The target is the YpoC-like domain-containing protein from Calidifontibacillus erzurumensis.

Target sequence: MDEKEQLMMEKQRIEEIDQFFSLWEEEKEKLAEYFRLRDYQTALEPMLKQIESFMTCLFLINNQTISSINSALEEIEKLPIKPLNSKERLSFLLERPSHYHSFIQLSELFTELQKLFKKEIAIRKTKTRLG

Starting binder sequence: SKLTPEEKEAAKKFKAIAKIAKAKDGKELKVKLFNLSGTTGTGEKAVSKVLAITDEDGQEYDLALRGDKVEAYAKDENGNPVDISVEELEKVIQ

The predicted pose of the binder on its target:
């Protein structure tokens, strides 16, 4: 694989991962309204979808795919790029998906993961230019 | 050295309740502790710990540590959170 093909594949990976963060930003506003109205029943399905989206994104950043949510929880400890306490925080989300504190936790997890991803991109660009 | 006296007092109260509940874990209660601390944080307002408690009747409760506050919740029949006092939760674990 030549250098131009590698750069194009990395650009496509970045775009794919960024779509998870963009989707979260869109859904976050809807979810905030549901919790403001105490509409926990309406919030449940979007919360479960965004928890799954977060986990898919987390594994993609680590160049992995998941087969199921439950098996993925056990694999989180092995991931080199992850928010602090990811397994416990995600376990809590899955047990309390329609709780306001879970929405706040999920929002923090997305923010933290995006910062880690941007840091990983920056480090990779520095190594490529020097290397 | 980072905690205010009020935050230290809340953490102490949380730990005291957790100790009582954990002593009954596997007996009258089912108890699970979640560490929710992250790096972003919304300051001391983010929930850092939750003690999840299920009584013998299957009723679920959460005790949450949030900065200088300890908060308690029960789940209603639909699984939705309902605010309760910490004193009400303390009676459950007695």
């Amino acid at each position: 694989m030549d250098e131009k093909e590698q750069l194009m594949m990395e650009k496509q990976r970045i775009e794919e991962i960024d779509q998870f963060f963009s989707l979260w930003e869109e859904e976050k506003e809807k979810l905030a309204e549901y919790f403001r109205l105490r509409d926990y029943q309406t919030a449940l399905e979007p919360m479960l979808k965004q928890i799954e989206s977060f986990m898919t994104c987390l594994f993609l950043i680590n160049n992995q795919t998941i087969s199921s949510i439950n098996s993925a929880l056990e694999e989180i400890e092995k991931l080199p790029i992850k928010p602090l306490n990811s397994k416990e925080r995600l376990s809590f989300l899955l047990e309390r998906p329609s709780h306001y504190h879970s929405f706040i936790q999920l929002s923090e997890l997305f923010t933290e993961l995006q910062k880690l991803f941007k840091k990983e991109i920056a480090i990779r660009k520095t190594k490529t230019r020097l290397g | 050295s980072k905690l205010t006296p009020e935050e230290k007092e809340a953490a102490k109260k949380f730990k005291a309740i957790a100790k009582i509940a954990k002593a009954k874990d596997g007996k009258e209660l089912k108890v699970k502790l979640f560490n929710l601390s992250g790096t972003t944080g919304t300051g001391e307002k983010a929930v850092s710990k939750v003690l999840a408690i299920t009584d013998e009747d299957g009723q679920e409760y959460d005790l949450a540590l949030r900065g200088d506050k300890v908060e308690a919740y029960a789940k209603d029949e639909n699984g939705n959170p309902v605010d309760i006092s910490v004193e009400e939760l303390e009676k459950v674990i007695q």

Every structure here is a computed model of binder and target together, and every outcome is a prediction from those models, not a measurement.

What does Y73F do to the starting binder, our first template?

Prediction: The design performs about the same in silico. On the fourth strand, binder Y73 rests against target H101 and hydrogen bonds to it. Phenylalanine gives up that bond but lies against target H99 and H101, which suggests the hydroxyl is dispensable. The template stays.

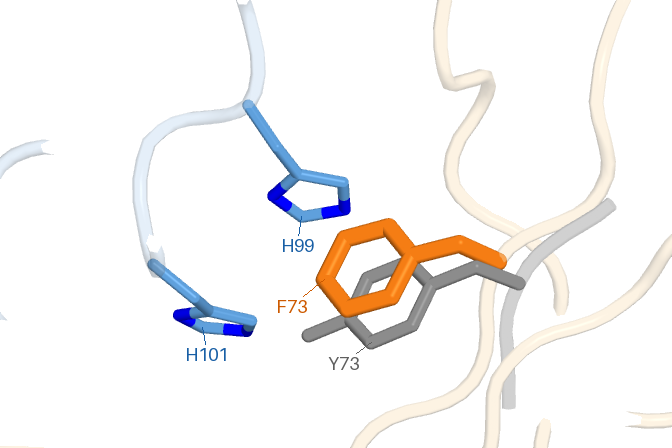
Y73F beside target H99 and H101, with the old side chain in gray, the new one in orange and target residues in blue. The close-ups each come from a single predicted structure, whose polar contacts are dashed; the text goes by what most predictions agree on, which may be fewer bonds.

What happens with V47A, in a binder loop?

Prediction: Predicted binding is essentially unchanged, so the edit is left behind. Valine touches target H101 and makes a backbone hydrogen bond to target Q105, while alanine holds neither. Neighbors may compensate, as binder S48 now bonds to Q105 and binder A64 meets H101.

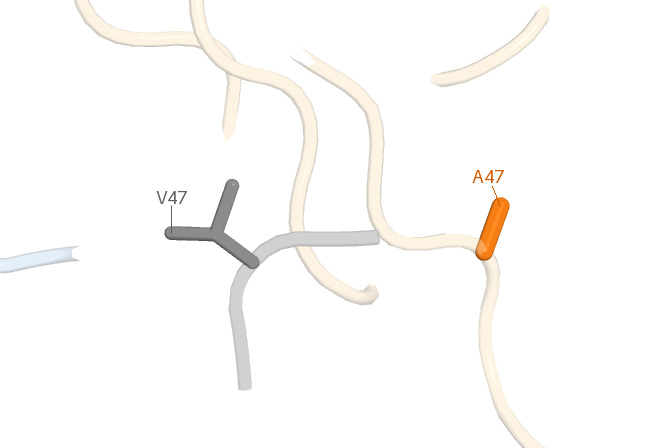
V47A, with the old binder laid onto the new pose and no target residue near enough to draw.

How does T42H fare?

Prediction: It ties with the template in silico and is not adopted. This loop threonine only grazes target E108, and histidine finds no lasting partner, so little seems to be at stake.

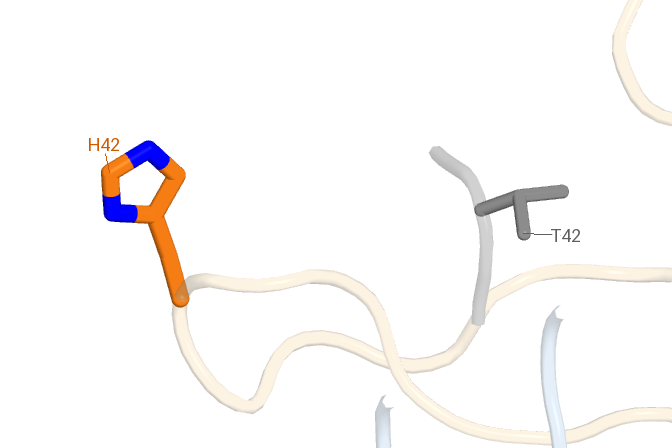
T42H, with the old binder laid onto the new pose and no target residue within drawing range.

What about K32R+L36Y+G38E?

Prediction: This is a far poorer predicted binder, and it is dropped. On the template's first strand, K32 forms a salt bridge with target E95, and L36 nestles against target R89, F92 and Q105. Binder G38 follows in the loop, close to target L84, R89 and E112. The variant cannot be placed reliably, so its contacts are unknown. Larger side chains at 36 and 38 might crowd the site, but no edit can be singled out.

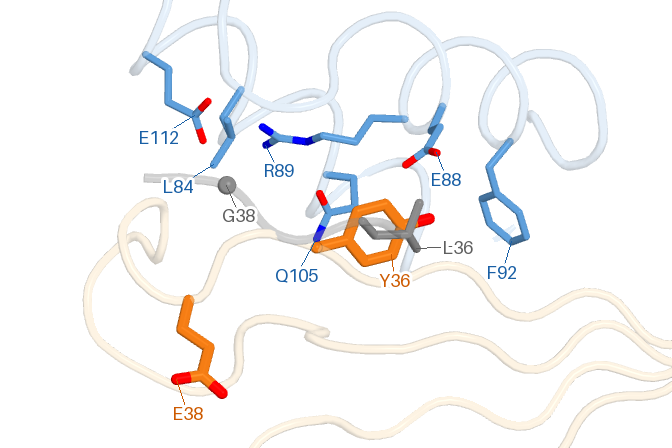
L36Y and G38E among target L84, E88, R89, F92, Q105 and E112.

Where does F34V+Y61H lead?

Prediction: The design underperforms badly in silico and is discarded. Binder F34, also on the first strand, covers target F92 and E95, whereas Y61 on the third has no regular partner. There is no trustworthy pose to inspect. Valine may be too short to replace the ring, though Y61H could also disturb the binder's fold.

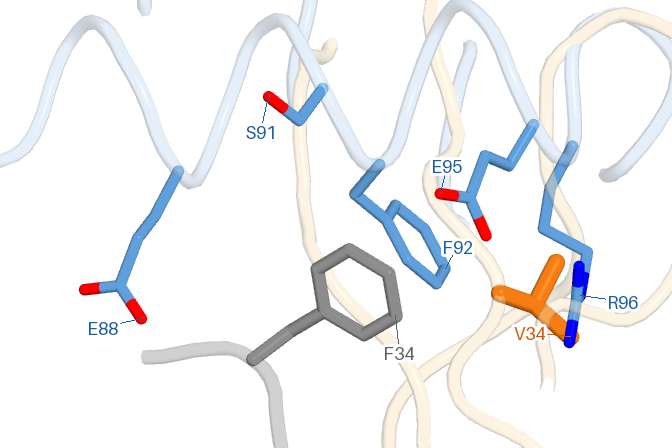
F34V laid onto the earlier pose, near target E88, S91, F92, E95 and R96.

What comes of A52Q+D62A+K75W?

Prediction: A much poorer predicted binder results, and the template stands. These positions on neighboring strands all face target R96. Binder A52 skims it, D62 forms a salt bridge with it, and K75 presses against it despite their shared positive charge. None of the replacements keeps a stable contact, and the binder shifts. Losing the salt bridge is a plausible contributor.

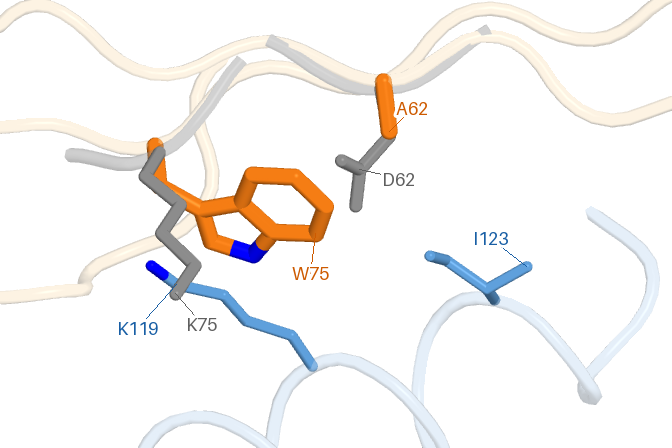
K75W and D62A, with the old binder laid onto the new pose, near target K119 and I123.

What does P81W bring to the fifth strand?

Prediction: It outperforms the template in silico and replaces it. Proline touches target Y40 and H99, while tryptophan touches H99 and R96. A broad aromatic ring suits arginine's flat, positively charged tip, which may explain the gain. Binder D62 also settles against R96, and binder K75 no longer holds its like charge nearby.

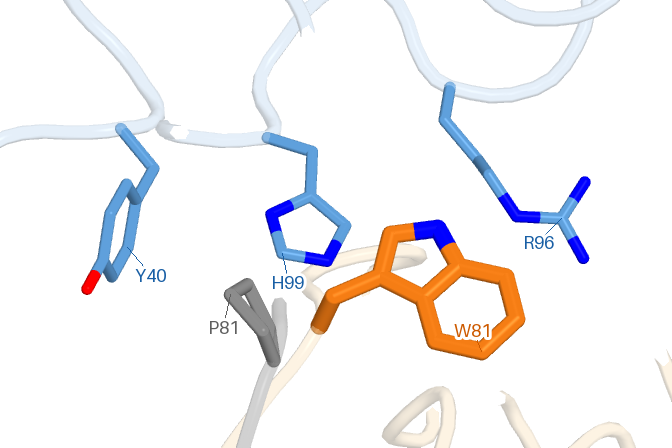
P81W with target Y40, R96 and H99.

How does S37Y+Y73S compare?

Prediction: This is a better predicted binder and becomes the template. In the loop after the first strand, binder S37 offers only a backbone hydrogen bond to target N85. Tyrosine keeps it and lays its ring against target L84 and N85. Meanwhile, serine at 73 surrenders the old tyrosine's hold on target H101 and merely brushes H99. The added surface at 37 may outweigh that loss, but neither edit is tested alone.

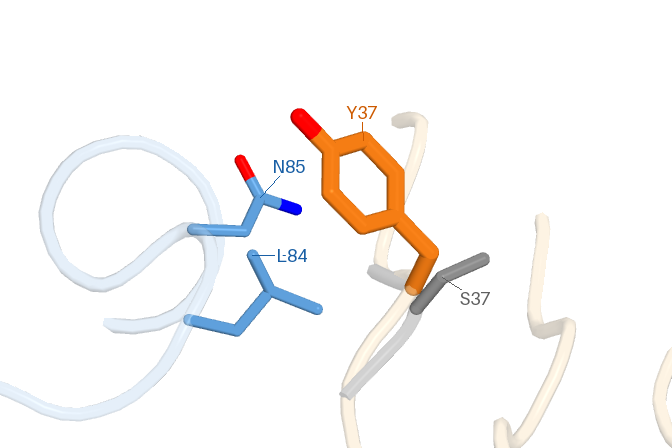
S37Y next to target L84 and N85.

What is the effect of Y37L+V50M+G79T?

Prediction: The design underperforms in silico, so it is set aside. Leucine at 37 retains the backbone bond to target N85 but loses the ring's contact with L84 and N85. Methionine at 50, on the second strand, keeps valine's contact with target F92 and adds H101. Threonine at 79 just reaches target Q41 and S98, where glycine had no partner. The result fits a useful role for Y37 without proving it.

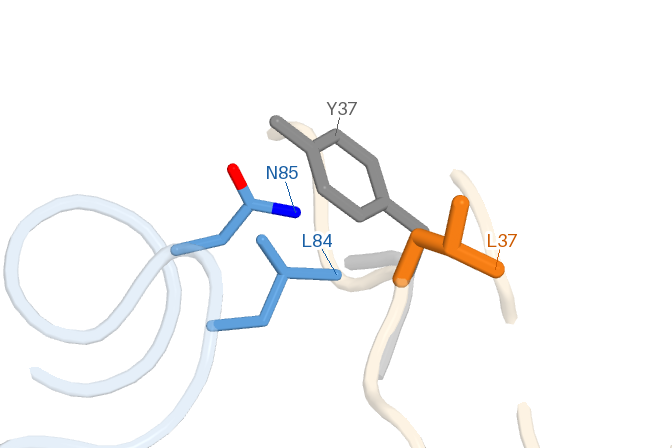
Y37L next to target L84 and N85.

What happens when F34R goes in alone?

Prediction: It is neither a better nor a poorer predicted binder, and F34 stays. Like phenylalanine, arginine lies against target F92, and it adds salt bridges to target E88 and E95. However, it sits near the positive target R96, binder K32 loses its own bridge to E95, and binder N35 loses its backbone bond to E88. Gains and losses appear to cancel.

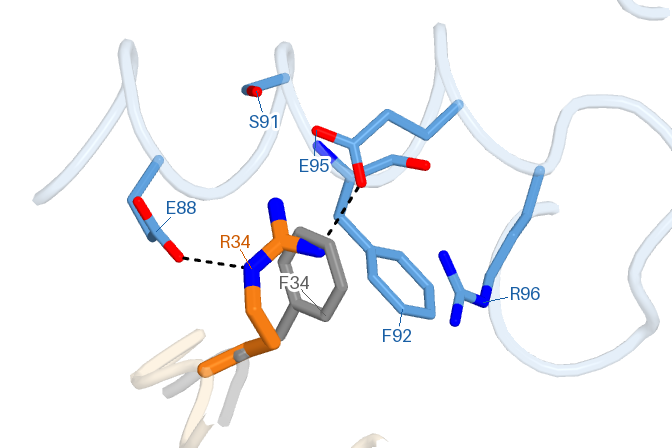
F34R among target E88, S91, F92, E95 and R96.

And L33P, one position earlier?

Prediction: In silico it underperforms by a wide margin and is not kept. Leucine and proline both make only glancing contact with target E88, so direct contacts explain little. Proline lacks a backbone amide hydrogen and fits strands poorly, so it may distort this stretch of the interface.

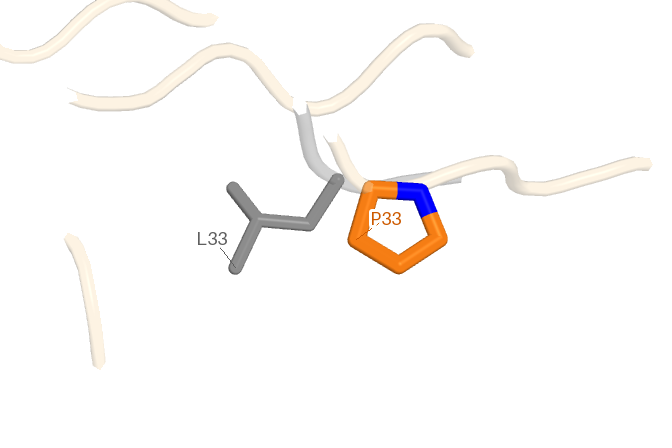
L33P, with no target residue close enough to show.

How does N35H+A46D turn out?

Prediction: The pair gives a far poorer predicted binder, leaving the template in place. Histidine preserves binder N35's backbone bonds to target N85 and E88 and adds side-chain contact with E88. Aspartate replaces a loop alanine that had no partner and brings negative charge close to target E108. That repulsion may matter, as may binder Y37's lost backbone bond to N85.

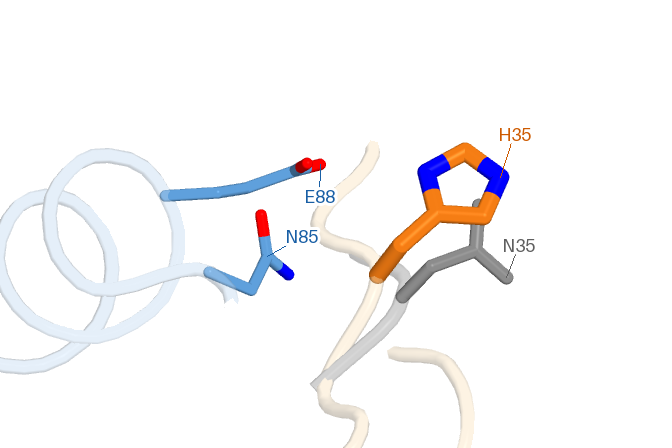
N35H with target N85 and E88.

What does F34P+R66K do?

Prediction: It heavily underperforms the template in silico and is dropped. On the third strand, binder R66 lies along target H101 and I104 and forms a salt bridge with E108. Lysine has the same charge but touches target Y100 instead. Proline at 34 keeps target F92 and trades E95 for E88, yet may strain the first strand. Either edit could be responsible.

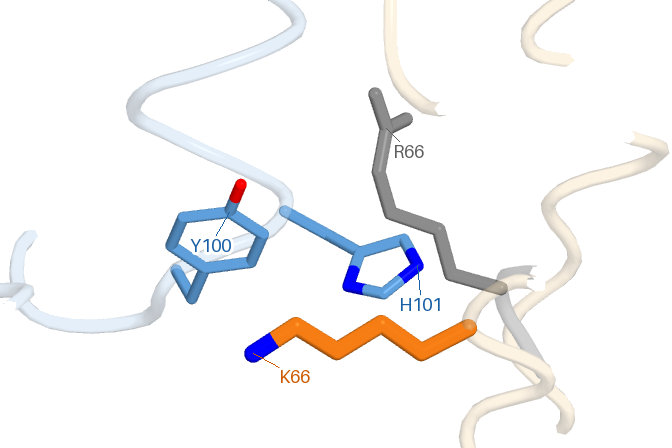
R66K, with the old binder laid onto the new pose, near target Y100 and H101.

What follows from G38N+D62I?

Prediction: Again the design is a much poorer predicted binder and goes no further. Binder D62 makes a salt bridge with target R96 and a hydrogen bond to H99. Isoleucine touches both, plus F92, but can form neither bond. Asparagine at 38 remains as loosely engaged as glycine, though it may restrict the loop's shape, and neighboring Y37 loses its backbone bond to target N85.

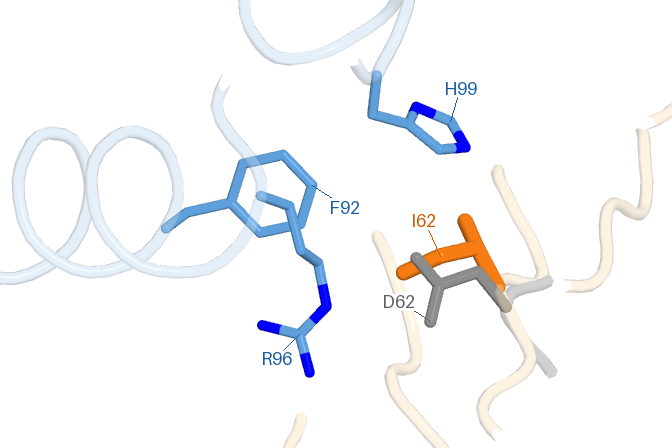
D62I facing target F92, R96 and H99.

How about L36I+T42V+A64R?

Prediction: The trio underperforms severely in silico, and the template holds. Binder L36 contacts target E88, R89, F92 and Q105, with a backbone bond to Q105. Isoleucine, which branches closer to the backbone, keeps only F92. Arginine at 64 loses alanine's contact with target H101, and valine at 42 loses threonine's faint touch on target K115. The whole binder shifts, perhaps because the new shapes at 36 or 64 fit poorly.

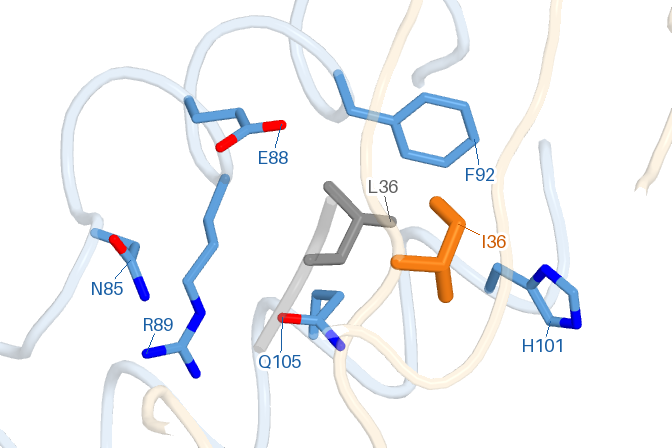
L36I among target N85, E88, R89, F92, H101 and Q105.

What do we get from G43E+L65A+G79K?

Prediction: The design is a better predicted binder and takes over as the template. These positions lie in a loop and on the third and fifth strands, and none has a lasting target contact before or after. Elsewhere, binder T39 meets target L84, T40 bonds to target E112 and S48 bonds to target H101, while some other contacts fade. The effect may be indirect, and the contacts do not reveal which edit matters.

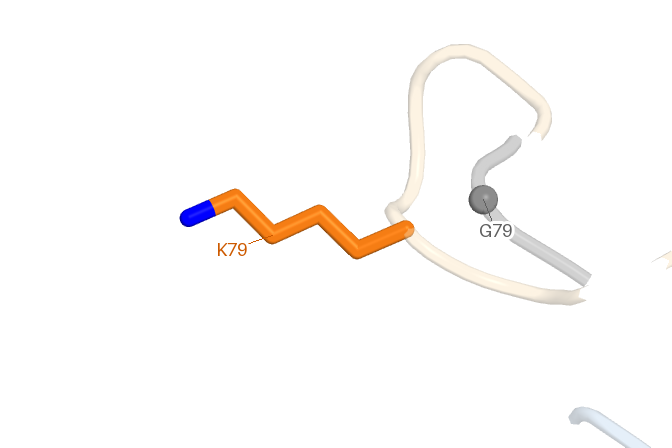
G79K, with no target residue near enough to draw.

What is the outcome of E71D+N80K+W81Y?

Prediction: It is a far poorer predicted binder and is not carried forward. In the template, binder E71 forms a salt bridge with target R38, N80 hydrogen bonds to target Q41, and W81 leans on target R96. The variant's placement is too uncertain to read. A shorter acid, an added positive charge and a smaller ring could each weaken this patch.

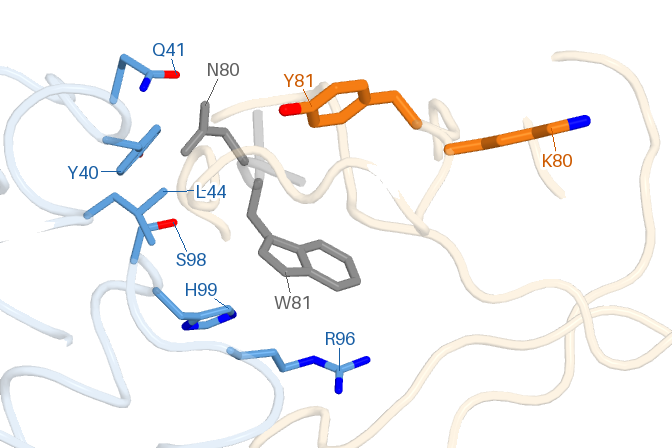
W81Y and N80K laid onto the earlier pose, near target Y40, Q41, L44, R96, S98 and H99.

The best design overall carries S37Y+G43E+L65A+Y73S+G79K+P81W. It is a far better predicted binder than the start, and its interface is modeled with confidence.

Final binder sequence: SKLTPEEKEAAKKFKAIAKIAKAKDGKELKVKLFNLYGTTGTEEKAVSKVLAITDEDGQEYDLAARGDKVEASAKDENKNWVDISVEELEKVIQ

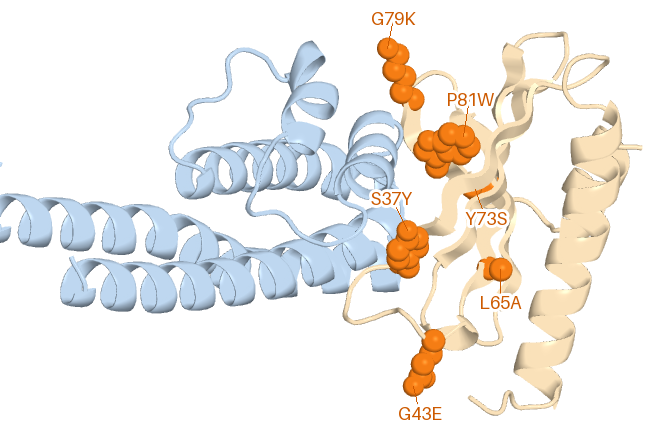
The final complex, with the target in pale blue, the binder in pale orange and side chains that differ from the start as orange spheres.

For this target, the predictions favor an intact first strand and following loop, with backbone hydrogen bonds to target N85, E88, Q105 and E112. Target F92 is covered by binder L36, V50 and a large side chain at 34, where phenylalanine and arginine both serve. Tyrosine at 37 against target L84 and N85 appears helpful, and tryptophan at 81 against target R96 is the one gain traced to a single edit.

Around these, the favored design pairs opposite charges: binder K32 with target E95, D62 with target R96, R66 with target E108, and E71 and D83 with target R38. Position 73 needs no aromatic ring in that design.

The predictions argue against proline in the first strand, most clearly at 33. More tentatively, since the edits come in groups, they disfavor replacing L36 or G38, removing the acid at 62, putting bulk at 64 and adding an acid at 46 beside target E108.